Designing a nanobody against Silvimonas FliT

An arginine stands amid leucines, methionines and alanines on a helical face of FliT, a flagellar protein from Silvimonas. That face is the site for the nanobody (VHH) followed here. All structures and binding effects come from computation, and none has been measured.

The target sequence is MVAPDMQAVYGEMEACCARMLLSAQSRDWDDFLQTAGRFNEISNTLGDIDWQGMQQDQRETLAMLMRTAQAQIDAIVPLAMARRQELMGSIRSLQTGDKMRRMYGS

The starting nanobody is QVQLVQSGGGLVQAGGSLRLSCAASVRDESFDFLGWYRQAPGKQRELVADIIFVFIILYADSGKGRFTISRDNAKNTVYLQMNRLKPEDTAVYYCHAILRDEDPSEAWGQGTQVTVSS

Numbering runs sequentially along each chain, with no antibody scheme. The arginine is target R84, which forms a salt bridge with binder D50. Replacements are always in the binder, and each step is made on, and compared with, the best design so far.

Binder F33 in CDR1 lies against target A80, R83, R84 and L87, and I56 in CDR2 meets target I73. What does F33H/I56V do? Predicted binding is weaker. No reliable pose emerges, so the cause is uncertain, though both replacements remove nonpolar surface.

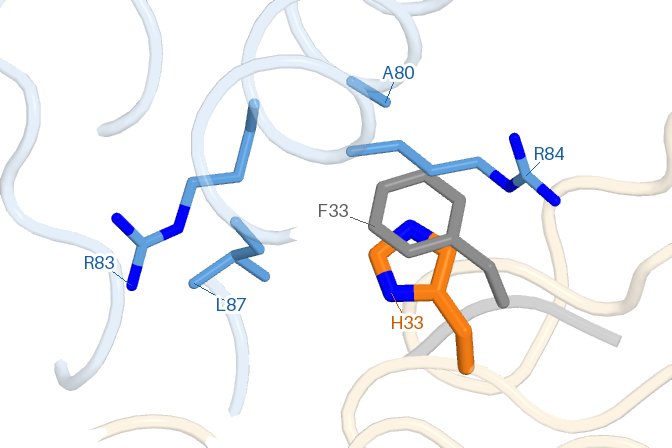
F33H beside target A80, R83, R84 and L87, with the old side chain gray, the new one orange and target residues blue. Each close-up shows one of several predicted models, with close polar atoms joined by dashes; the description keeps to bonds found in a majority of the models.

In CDR3, R100 rests on target L33 and D103 grazes target L94. How does R100K/D103N fare? Predicted affinity is about the same. K100 still reaches target L33, while N103 has no lasting contact, suggesting that neither original side chain is essential here.

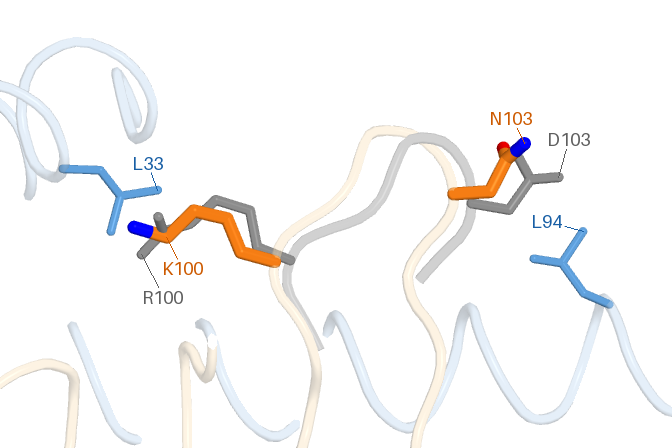
R100K/D103N with target L33 and L94.

F55 in CDR2 covers target M20, A36 and F39. What happens when F55I removes its ring? The predicted effect is neutral. Isoleucine keeps those partners and adds target N40, so an aliphatic side chain appears to serve equally well.

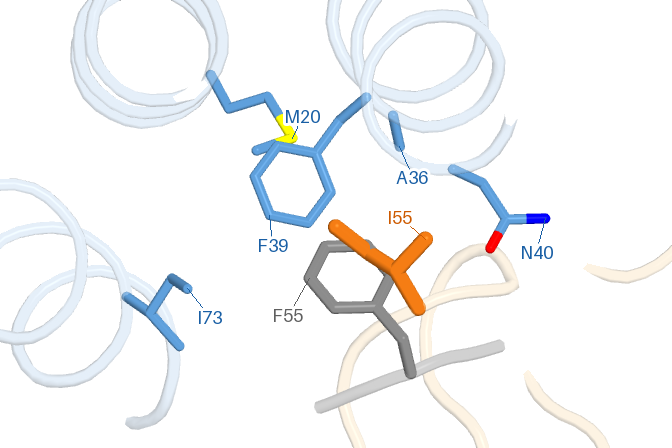
F55I among target M20, A36, F39, N40 and I73.

F33L/L58M changes the ring near target R84 and the leucine on target M81. How do these hydrophobic exchanges turn out? They are expected to reduce affinity, and the complex cannot be placed with confidence. Both replacements of F33 have now accompanied a loss, hinting that its flat ring matters, although neither was made alone.

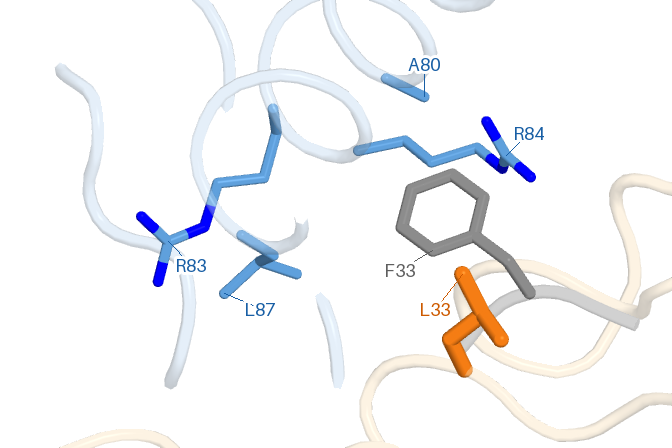
F33L with target A80, R83, R84 and L87.

Binder H96, at the base of CDR3, only brushes target M88. What follows from H96V? Predicted affinity is lower, with no dependable pose. So faint a contact does not explain the loss; the histidine may help shape the loop.

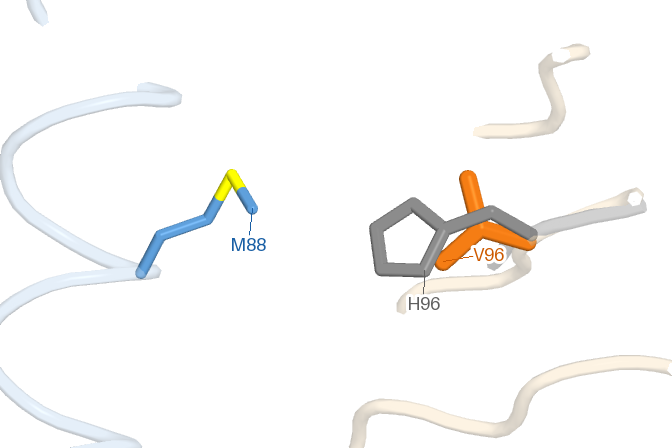
H96V near target M88, overlaid on the earlier design's pose.

Binder D50 pairs with target R84, and F53 lies across target W29, F32, L33 and A80. L58 meets target M81, and I98 meets target R84, L87 and M88. What comes of D50Y/F53V/L58V/I98Y? Predicted binding is much weaker, and no trustworthy pose remains. Losing the charge opposite the arginine is a plausible cause, as is crowding by the tyrosines, but the replacements cannot be judged separately.

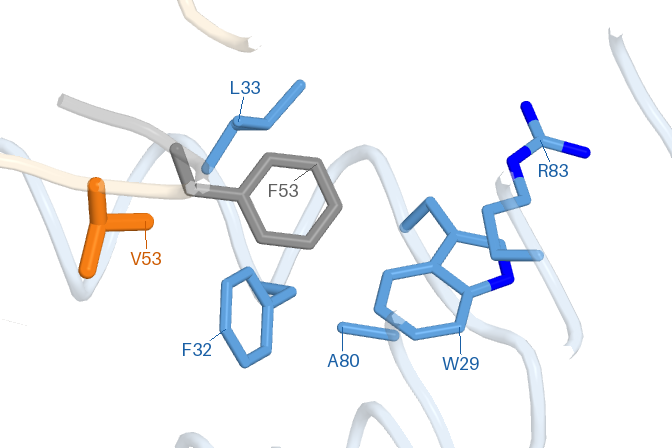
F53V, overlaid on the earlier design's pose, with target W29, F32, L33, A80 and R83.

Binder D32 skims target L33 and L87, while I52 sits on target A80. Where does D32E/I52L lead? It is predicted to improve binding and becomes the best design so far. E32 forms a salt bridge with target R83 and leans on target L87, and L52 extends to target F32. Glutamate's extra carbon probably brings the charge within reach, though either replacement could supply the gain.

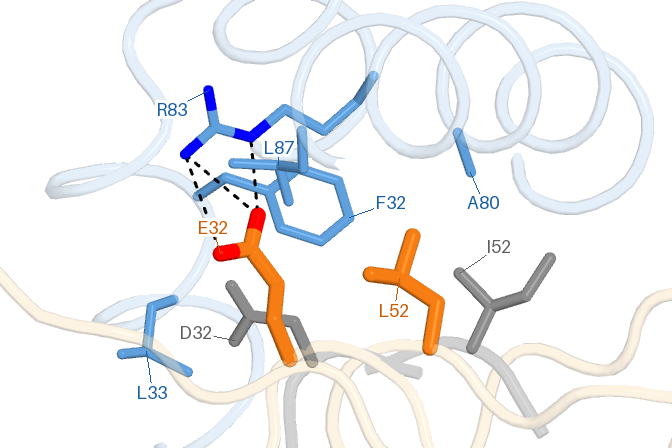
D32E/I52L with target F32, L33, A80, R83 and L87.

Binder E106 touches target I91. Does shortening it with E106D matter? Predicted affinity hardly moves. Aspartate keeps the contact, so the extra length seems dispensable.

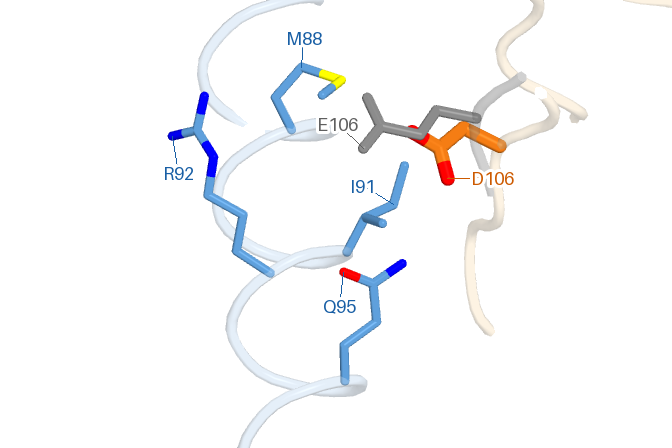
E106D near target M88, I91, R92 and Q95.

In the best design so far, R100 bridges to target D30 and touches target L33, but lies near the like charge of target R83. With E106 still on target I91, what does R100K/E106V bring? The predicted effect is negative. K100 keeps the salt bridge and V106 adds target M88, yet binder E32, L52 and D103 lose contact with target L87, F32 and L94, respectively. Since lysine was tolerated earlier, suspicion falls on removing the acid at 106, without proof.

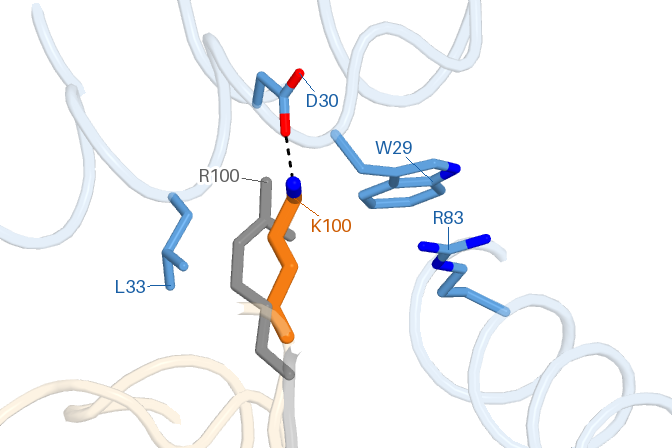
R100K with target W29, D30, L33 and R83.

What about R100N alone, which takes away the charge lying between target D30 and R83? Predicted binding is essentially unchanged. N100 only grazes target R83 and L87, and binder Y37 loses a hydrogen bond to target R84. Relief from repulsion may offset the lost interactions.

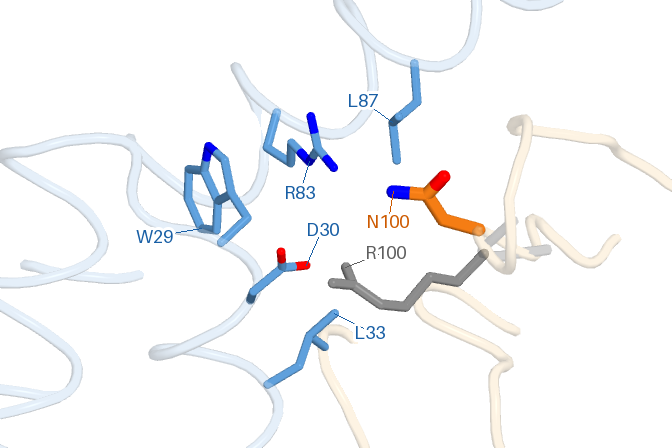
R100N with target W29, D30, L33, R83 and L87.

E32R/L52V/F55R/P104G alters the partner of target R83, the leucine on target F32 and A80, the ring on target M20, A36 and F39, and the proline on target L87 and I91. How does the interface respond? Predicted affinity is far lower, and the binder finds no convincing placement. Arginines facing a positive charge and a greasy patch could both be costly, and glycine may loosen CDR3.

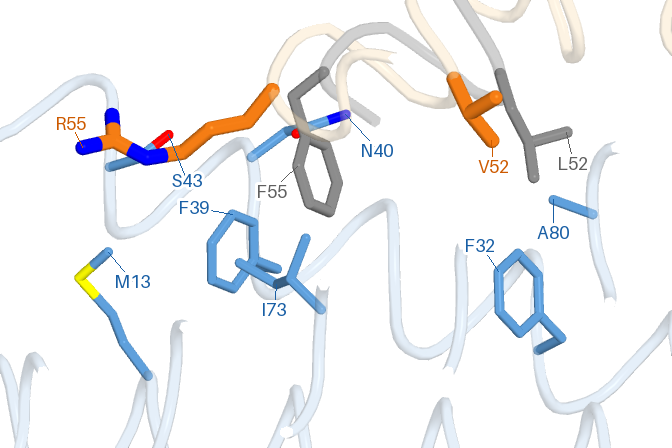
F55R and L52V amid target F32, F39, N40, I73 and A80.

Binder V54 lightly touches target N40, F55 covers the patch around target A36, L58 meets target V77 and M81, and R100 pairs with target D30. What is the result of V54L/F55V/L58I/R100I? The set is expected to enhance affinity and is carried forward. The backbone of L54 hydrogen-bonds to target N40, V55 meets target A36, F39 and N40, I58 keeps leucine's partners, and I100 settles on target L87. CDR2 may sit more snugly, but no single replacement can claim the credit.

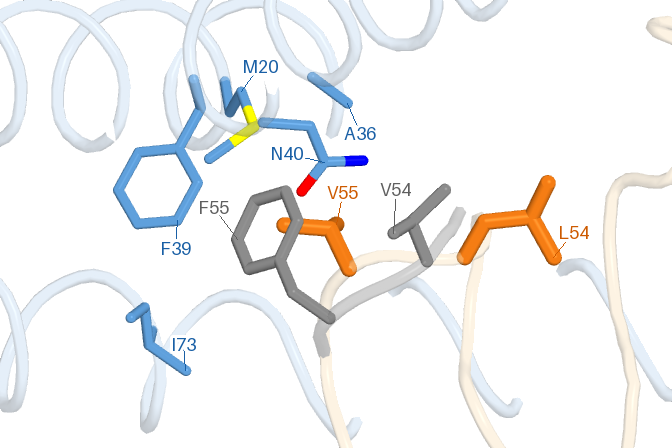
V54L and F55V with target M20, A36, F39, N40 and I73.

With I100 now on target L87, what does the more polar I100T do? The predicted effect is negligible. Threonine holds the same contact, further evidence that this position is permissive.

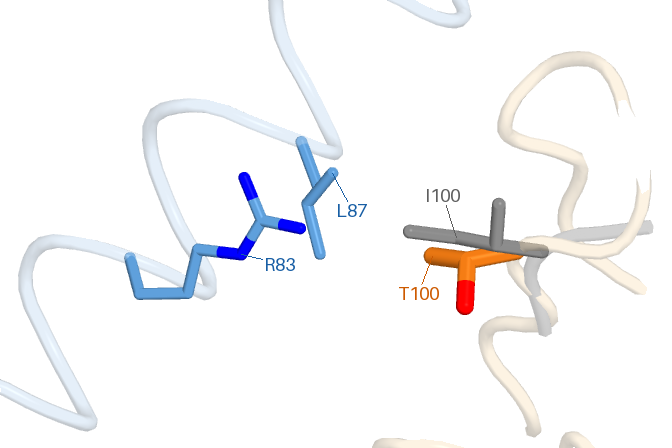
I100T beside target R83 and L87.

Binder F53 spans target W29, F32, L33, A80 and R83, and P104 lies along target L87, I91 and L94. How does F53V/P104N compare? Predicted binding stays about level. V53 retains target W29, F32 and A80, and N104 only target L87. New contacts nearby, such as binder L54 with target L33, may compensate.

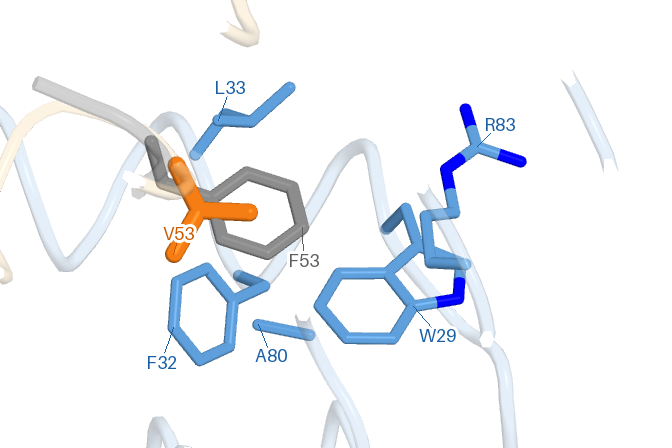
F53V with target W29, F32, L33, A80 and R83.

F53G removes that broadly contacting side chain entirely. Which way does the prediction go? Predicted binding is stronger, making this the best design so far. The backbone hydrogen bond to target N40 passes from binder L54 to G53, while L52 regains target F32 and I56 reaches target V77. Glycine may let the loop adopt a shape that phenylalanine and valine both disfavor.

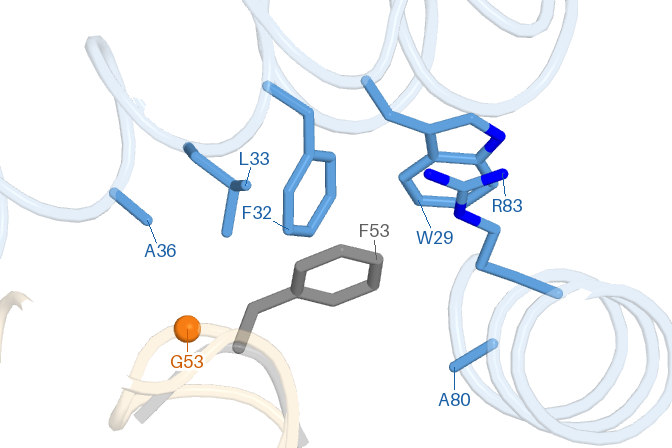
F53G with target W29, F32, L33, A36, A80 and R83.

Binder V55 meets target A36 and F39, and I58 meets target A80 and M81. I98 touches target L87, M88 and I91, the last of which S105 grazes. What does V55L/I58V/I98L/S105E yield? It is predicted to impair binding. L55 gains target M20, but V58 loses target A80, L98 loses target I91, and E105 remains marginal. Thinner packing at 58 and 98 could be responsible.

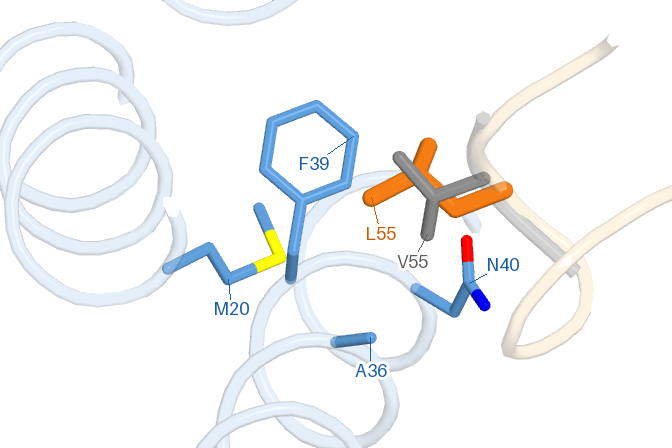
V55L with target M20, A36, F39 and N40.

The best design overall carries D32E/I52L/F53G/V54L/F55V/L58I/R100I. Its modelled interface is confident, and its predicted affinity is far higher than at the start.

Its sequence is QVQLVQSGGGLVQAGGSLRLSCAASVRDESFEFLGWYRQAPGKQRELVADILGLVIIIYADSGKGRFTISRDNAKNTVYLQMNRLKPEDTAVYYCHAILIDEDPSEAWGQGTQVTVSS

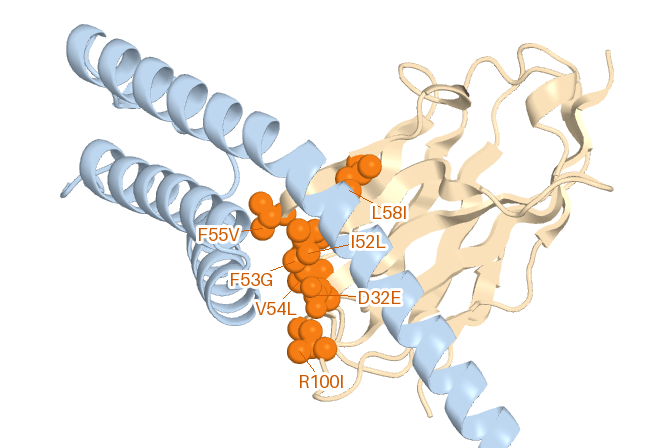
The final complex, with the target pale blue, the binder pale orange and side chains that differ from the start as orange spheres.

The predictions favor a binder that meets this target's arginines with acids: E32 for target R83 and D50 for target R84. Binder F33 lies against both arginines, and Y37 hydrogen-bonds to target R84. In CDR2, they favor glycine at 53, with its backbone bonded to target N40, amid aliphatic side chains: L52 on target W29, F32 and A80, V55 on target A36 and F39, I56 around target I73 and V77, and I58 on target A80 and M81. In CDR3, I98 and P104 cover the nonpolar strip around target L87 and I91, H96 is worth keeping, and position 100 accepts varied side chains.

The clearest replacement to avoid is H96V. On the less certain evidence of combined replacements, the predictions also discourage losing the ring at 33 or the acids at 50 and 106, placing arginine at 32 or 55, and shrinking position 58 to valine.